The target was an acyltransferase from Vibrio, or possibly one domain of it.

Target sequence: MKNVSFGSEPHLIEIRDEVTISFNVSFITHDGATWVFRDLYPNVTKFSPILVKKRAFIGANSTILPGVSIGERSIVAAGSVVTRDIPDQEVWGGVPARKIMTFENYLDKLGLEAYE

Starting minibinder sequence: SKMEFNMFLISIAAMGEDPNLSDEEYEEMANEEFDEAMEQQGYDDSEEAREKFEEIKERALEERRERRQQ

Computed backbone of the complex, before any changes:
């Protein structure tokens, strides 16, 4: 069963062509923690859009935080929490997600073909 | 497609970079995610696909063991 959550502001999430999203992926478009401090810092809470560019892959059980863009043909490793923008053609993973290597270098490392 | 399958395999292998997972936890999660993906996502479910997955999983486990020796 594919469980993808777009949260309460789904119109802030743009998924471009040929993107693959695996199961149990959550997109979060606002920071609830800053909302708690709204009475002290009235201008700090905001809603931030999420953009997933063409041919990106989002691995299972990953969470994408507000304001993140995920680059073309980039991969979010399974089980990641993505807190920052991911450039094109990179593989990122972890909690928080960090760059592991480029997409092409990871293909070479694993002995996989780049196309088809 | 083959490209989607390759990206899926990379995603599983890259999960192994998480230092907070034990080798047993990684293997269990990787197996479960592969089985679920084959059933639900329509990836190519063949003997060749499973063999490639096992090879990549084995490489990831070996790299995890090497990191932990440091």
């Amino acid at each position: 069963m594919k469980n993808v959550s777009f949260g309460s502001e789904p119109h802030l999430i743009e998924i471009r062509d040929e993107v693959t999203i695996s199961f149990n992926v959550s997109f979060i478009t606002h920071d609830g923690a800053t909302w708690v401090f709204r009475d002290l810092y009235p201008n700090v809470t905001k809603f931030s859009p999420i953009l997933v560019k063409k041919r990106a892959f989002i691995g299972a059980n990953s969470t994408i935080l507000p304001g993140v863009s995920i680059g073309e043909r980039s991969i979010v490793a399974a089980g990641s929490v993505v807190t920052r923008d991911i450039p094109d053609q990179e593989v990122w993973g972890g909690v928080p997600a960090r760059k592991i290597m480029t997409f092409e270098n990871y293909l070479d490392k694993l002995g996989l073909e780049a196309y088809e | 497609s083959k490209m989607e399958f390759n990206m899926f395999l990379i995603s599983i292998a890259a999960m192994g970079e998480d230092p907070n997972l034990s080798d047993e936890e990684y293997e269990e999660m990787a197996n479960e995610e592969f089985d679920e993906a084959m059933e639900q996502q329509g990836y190519d479910d063949s003997e060749e696909a499973r063999e490639k997955f096992e090879e990549i999983k084995e490489r990831a486990l070996e790299e995890r063991r090497e990191r932990r020796q440091q």

All structures were predicted, and each effect came from comparing computed interfaces, not from measurement.

R59M, in the binder's third helix, came out ahead of the starting design in the prediction. Arg59 had rested against target Leu110 and hydrogen-bonded to the backbone of Lys109 and Leu110. Methionine kept only the packing, while the backbone of binder Ala13 gained a hydrogen bond to target Tyr106. A nonpolar partner for Leu110 apparently mattered more than the arginine's hydrogen bonds. The change was carried forward.

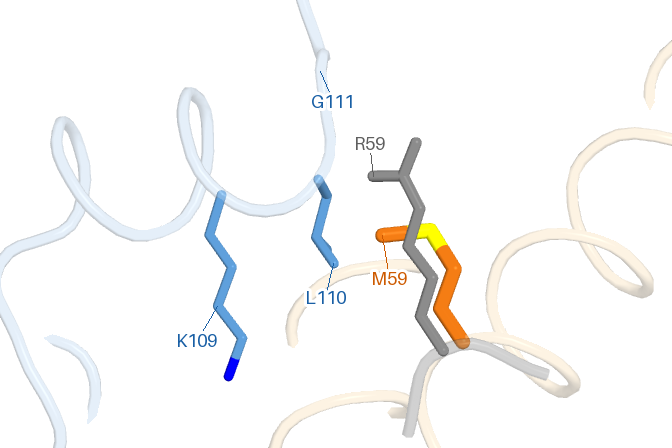
R59M, with the old side chain in gray, the new one in orange, and target Lys109, Leu110 and Gly111 in blue. Only one of the repeated predictions is pictured each time, with dashes for its possible hydrogen bonds; the text counts only contacts that most of the models share.

The combination of A14N, E17K and E36R was computed to be strongly unfavorable and was dropped. In the binder's first helix, Ala14 and Glu17 had both hydrogen-bonded to target Tyr106, and Glu17 had formed a salt bridge with target Lys109. Glu36, in the second helix, had touched target Phe23. The variant could not be placed reliably on the target. Charge repulsion at position 17 and crowding at position 14 were plausible causes, though neither was isolated.

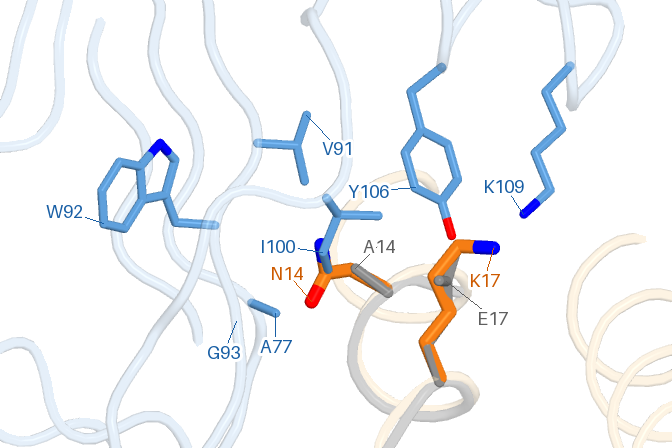
A14N and E17K laid onto the earlier pose, near target Ala77, Val91, Ile100, Tyr106 and Lys109.

With Y26F and D44E, the design came out ahead in the prediction and became the best design so far. Neither position 26, in the second helix, nor position 44, in a loop, made lasting contact with the target before or after. Binder Ala14 gained packing against target Ala77, but the contacts did not explain how either change helped.

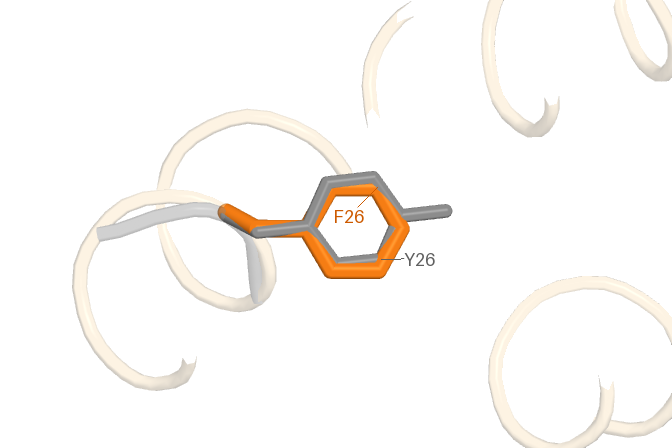
Y26F, with no target residue near enough to be drawn.

M15L and I56M together were computed to be unfavorable and were not kept. In the first helix, Met15 had packed against target Ala78, whereas leucine only grazed Ala77 and Ala78. In the third helix, methionine at position 56 preserved the contact with target Leu110. Binder Gln40 picked up target Phe23, but binder Ser11 lost a hydrogen bond to the Ala78 backbone and binder Glu33 left target Ala60. Leucine's shorter reach may have contributed, although either change could have been responsible.

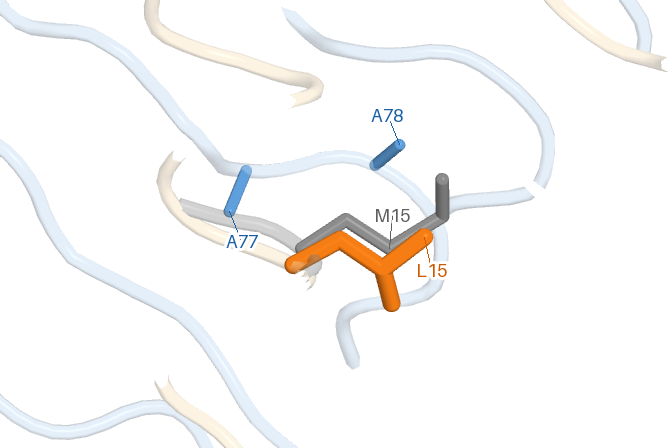
M15L beside target Ala77 and Ala78.

N6V, in the first helix, came out about level with the best design so far in the prediction. Asn6 had lain against target Leu112 and hydrogen-bonded to the backbone of Glu113. Valine gave up that bond but touched both Leu112 and target Tyr115, suggesting that added nonpolar contact roughly offset the loss. Asparagine was retained.

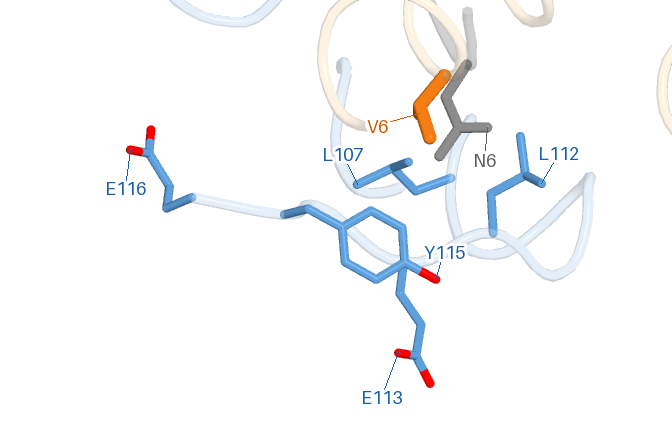
N6V among target Leu107, Leu112, Glu113 and Tyr115.

The third-helix change E63K put the design far behind in the prediction and was discarded. Glu63 had formed a salt bridge with target Lys109, which the new lysine scarcely reached. Binder Ala13 also lost its hydrogen bond to target Tyr106, although binder Met3 gained contact with target Phe103. The likely cause was the replacement of an attractive charge pair with two positive charges.

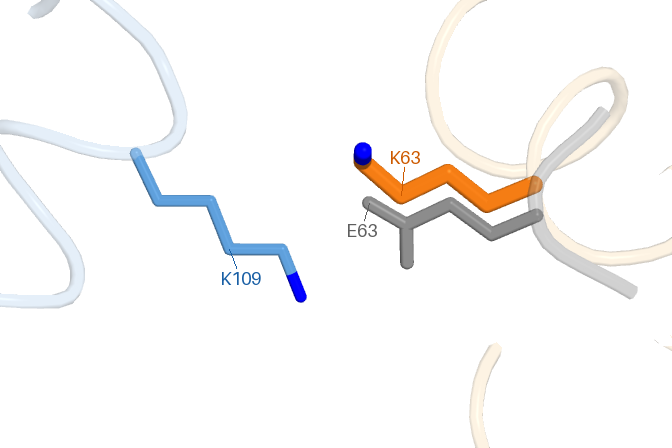
E63K and target Lys109.

A design carrying L9W, I10E and A13R, all in the first helix, was computed to be highly unfavorable and was set aside. Ile10 had filled a hydrophobic pocket formed by target Ile75, Val91, Phe103, Tyr106 and Leu107. Beside it, Leu9 had met target Leu112, and Ala13 had fitted against target Tyr106 and Leu110. No dependable binding arrangement emerged for the variant. Burying a carboxylate in that pocket was probably costly, but the two bulkier neighbors could also have interfered.

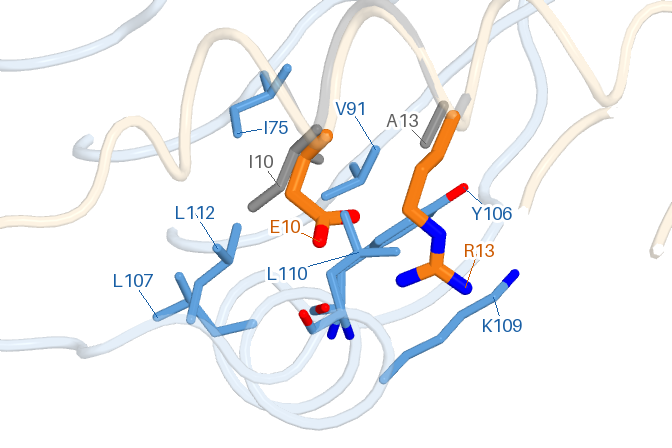
I10E and A13R overlaid on the earlier pose, with target Ile75, Val91, Tyr106, Leu107 and Leu110.

Pairing S11E with I56Y left the design far behind in the prediction, and neither change was adopted. Ser11, in the first helix, had sat against target Phe57 and hydrogen-bonded to the backbone of target Ala78 through both its backbone and its side chain. Ile56 had leaned on target Leu110. The variant's position on the target was uncertain. Serine's close approach may have left no room for a larger, charged residue, though the tyrosine's share of the effect was unknown.

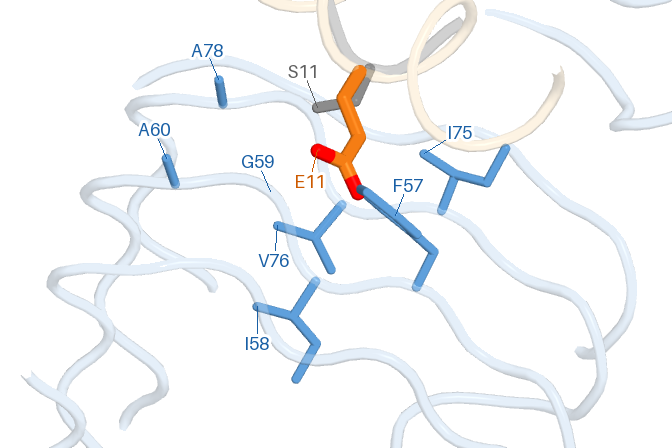
S11E placed on the earlier pose, near target Phe57, Gly59, Ala60 and Ala78.

L9V, A14M and E36N were jointly computed to be very unfavorable and were abandoned. The original residues had contacted target Leu112, Ala77 with Tyr106, and Phe23, respectively, whereas the variant had no well-defined placement. Both designs that enlarged Ala14 thus fared badly, consistent with a tight space at that position, but each included other changes.

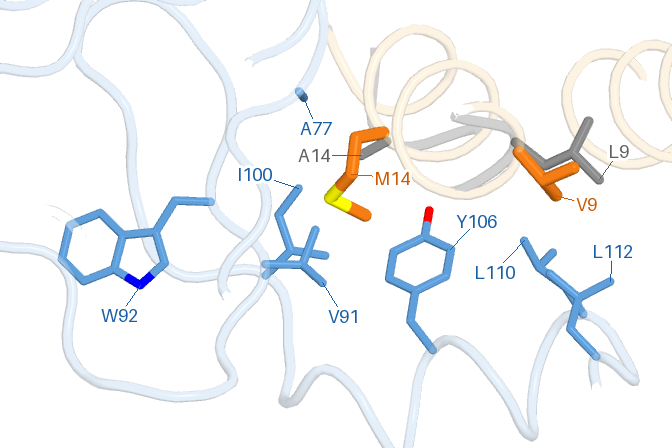
A14M and L9V superimposed on the earlier pose, with target Ala77, Val91, Tyr106 and Leu112.

On its own, L9M came out behind in the prediction, so leucine stayed. Leu9 had packed against target Leu112, while methionine merely brushed Leu110 and Leu112. Binder Asn6 and Lys52 gained contacts with target Leu107 and Leu112, respectively, but the hydrogen bond from binder Ala13 to target Tyr106 disappeared. Since both side chains were nonpolar, the difference probably lay in shape, with branched leucine fitting better than flexible methionine.

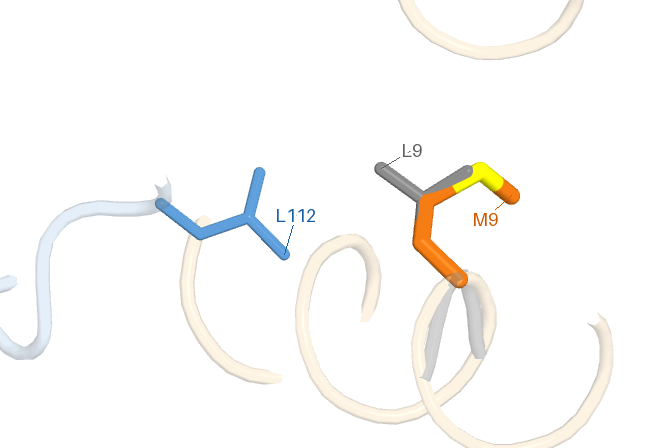
L9M next to target Leu112.

E17F was computed to be unfavorable by a wide margin and was not retained. Glu17 had packed against target Ile100 and Tyr106, hydrogen-bonded to Tyr106 and paired with the charge of Lys109. With phenylalanine, the binder could no longer be positioned with confidence. An aromatic ring could supply neither polar interaction, which suggested that this site needed the carboxylate despite its partly hydrophobic surroundings.

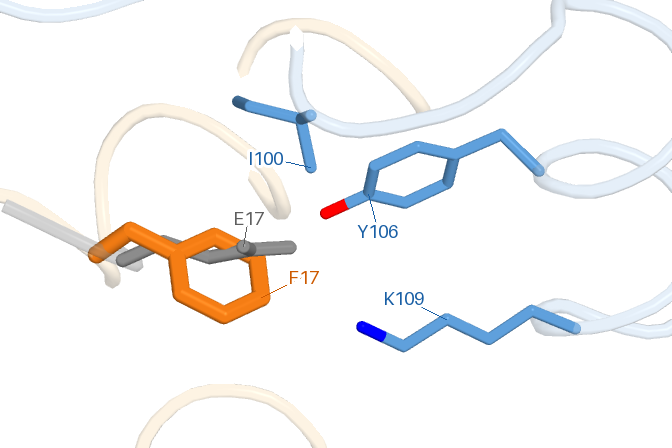
E17F laid onto the earlier pose, beside target Ile100, Tyr106 and Lys109.

In the first helix, M7D came out far behind the best design so far in the prediction and was rejected. Met7 had reached among target Phe57, Arg73, Ile75 and Phe103, and the aspartate variant yielded no trustworthy pose. Even with Arg73 nearby, a short, charged side chain was presumably a poor substitute for a long, nonpolar one on this largely hydrophobic surface.

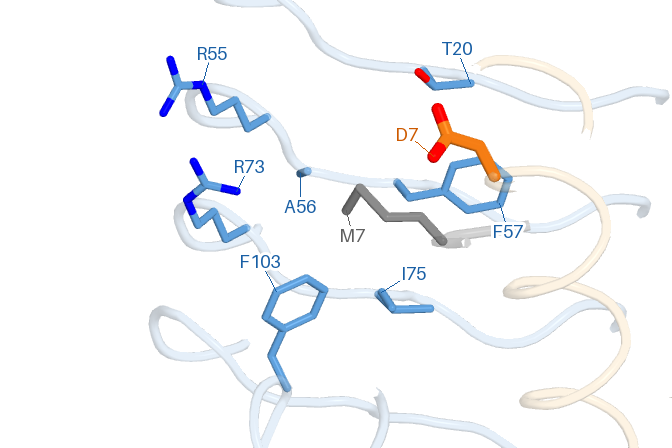
M7D with target Phe57, Arg73, Ile75 and Phe103.

The second-helix change E33Y was computed to be favorable and was carried forward. Glu33 had touched target Phe23 and Ala60. Tyrosine lay against target Ala60, Asn61 and Ala78 and hydrogen-bonded to Asn61. Elsewhere, binder Met3 gained contact with target Phe103 and binder Gln40 bonded to the backbone of target Met1, while binder Ser11 lost its side-chain bond to Ala78. An uncharged residue with more nonpolar surface seemed to suit this patch, though the value of its hydrogen bond was unclear.

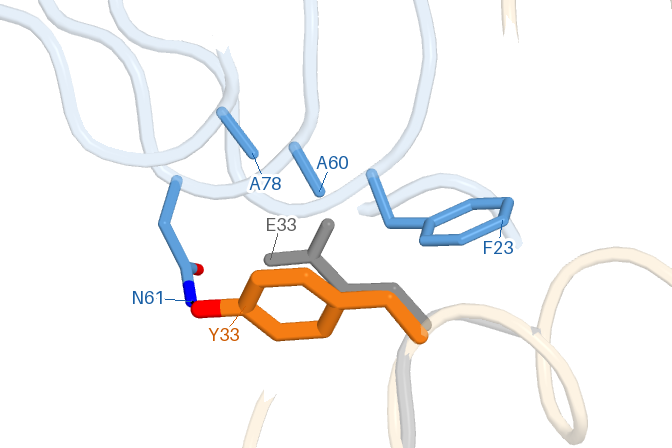
E33Y among target Phe23, Ala60, Asn61 and Ala78.

When M3E and L9K were introduced into the first helix, the design came out far behind in the prediction, and both were dropped. Met3 had covered target Phe103, Ala114 and Tyr115, and Leu9 had met target Leu112. No reliable complex was obtained afterward. Each change put a charge on a nonpolar contact, a likely penalty that could not be divided between them.

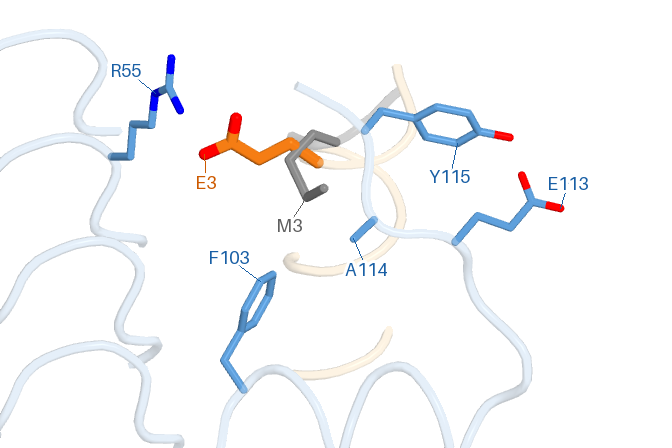
M3E overlaid on the earlier pose, near target Phe103, Ala114 and Tyr115.

I56Q alone was computed to be strongly unfavorable, and isoleucine was kept. Glutamine lost the contact with target Leu110 without finding another steady partner, and the binder shifted on the target. Binder Glu4, Met7 and Phe8 gained contacts with target Lys2, Thr20 and Phe23, respectively. Meanwhile, the binder's own Lys2 left target Tyr115, and its Met3 left target Phe103 and Ala114. Ile56 therefore appeared to help anchor the pose. The earlier methionine and tyrosine variants, though not isolated, were consistent with a preference for a compact aliphatic residue.

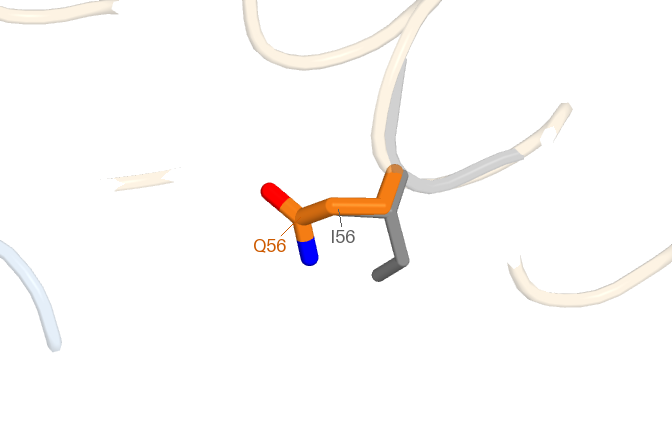
I56Q, with the old binder laid onto the new pose and no target residue close enough to be drawn.

Together, E4N, A37G and Q41F came out ahead in the prediction, and all three entered the best design so far. In the first helix, Asn4 hydrogen-bonded to target Thr20, which glutamate had only touched. In the second, Gly37 gave up alanine's marginal contact with target Phe23. Gln41 had hardly reached target Lys2 and Thr20, whereas phenylalanine spread across target Thr20, Ile21, Ser22 and Phe57.

Elsewhere, binder Glu36 gained a salt bridge with target Lys2, binder Gln40 bonded to the backbone of target Ile21, and binder Ile10 reached target Leu112. Binder Leu9 lost its packing against Leu112, as did binder Ala13 against target Tyr106 and Leu110. Closer engagement of the second helix plausibly explained the gain, but no single change could be credited.

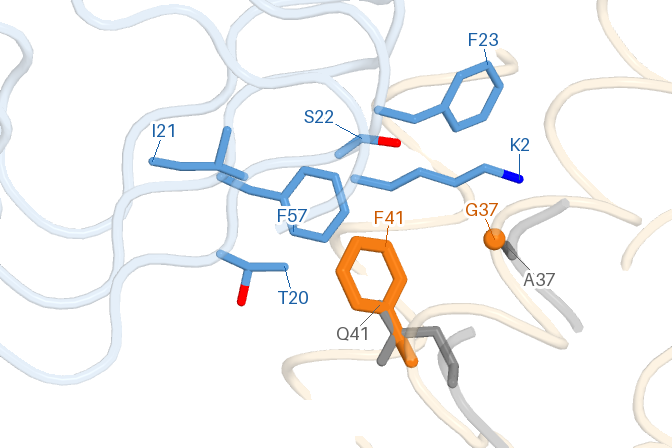
Q41F and A37G with target Lys2, Thr20, Ile21, Ser22, Phe23 and Phe57.

Y33I was computed to be roughly neutral, and tyrosine remained. Isoleucine kept the contacts that Tyr33 by then made with target Phe23 and Ala60, but lost those with Asn61 and Ala78, including the hydrogen bond. That bond thus seemed dispensable, and tyrosine's earlier advantage over glutamate more likely came from replacing a charge with nonpolar surface.

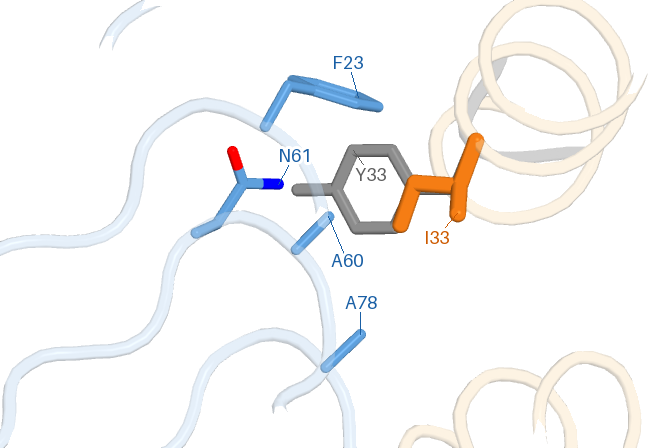
Y33I beside target Phe23, Ala60, Asn61 and Ala78.

The best design overall carried E4N, Y26F, E33Y, A37G, Q41F, D44E and R59M. It came out far ahead of the starting design in the prediction, with a confidently modelled interface.

Final sequence: SKMNFNMFLISIAAMGEDPNLSDEEFEEMANEYFDEGMEQFGYEDSEEAREKFEEIKEMALEERRERRQQ

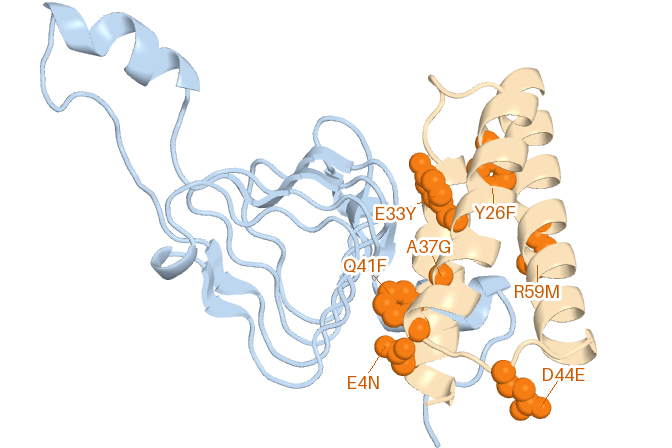
The whole final complex, with the target in pale blue, the binder in pale orange and side chains that differ from the start as orange spheres.

Overall, the predictions favored a hydrophobic face on the binder's first helix, with Met3, Met7 and Ile10 covering the target surface around Phe57, Ile75, Val91 and Phe103. Small residues at binder positions 11 and 14 appeared to allow backbone hydrogen bonds to target Ala78 and Tyr106. Of these positions, only 7 was varied alone. Target Lys109 was best served by glutamates at binder positions 17 and 63, and target Leu110 by the nonpolar Ile56 and Met59. On the second helix, the predictions favored tyrosine or isoleucine at position 33 and, as part of a combined change, phenylalanine at position 41. Position 6 accepted asparagine or valine, while position 9 preferred leucine to methionine. The predictions argued against charges on the hydrophobic face, a polar residue at position 56, the loss of either acidic partner of Lys109 and, less certainly, added bulk at positions 11, 13 and 14.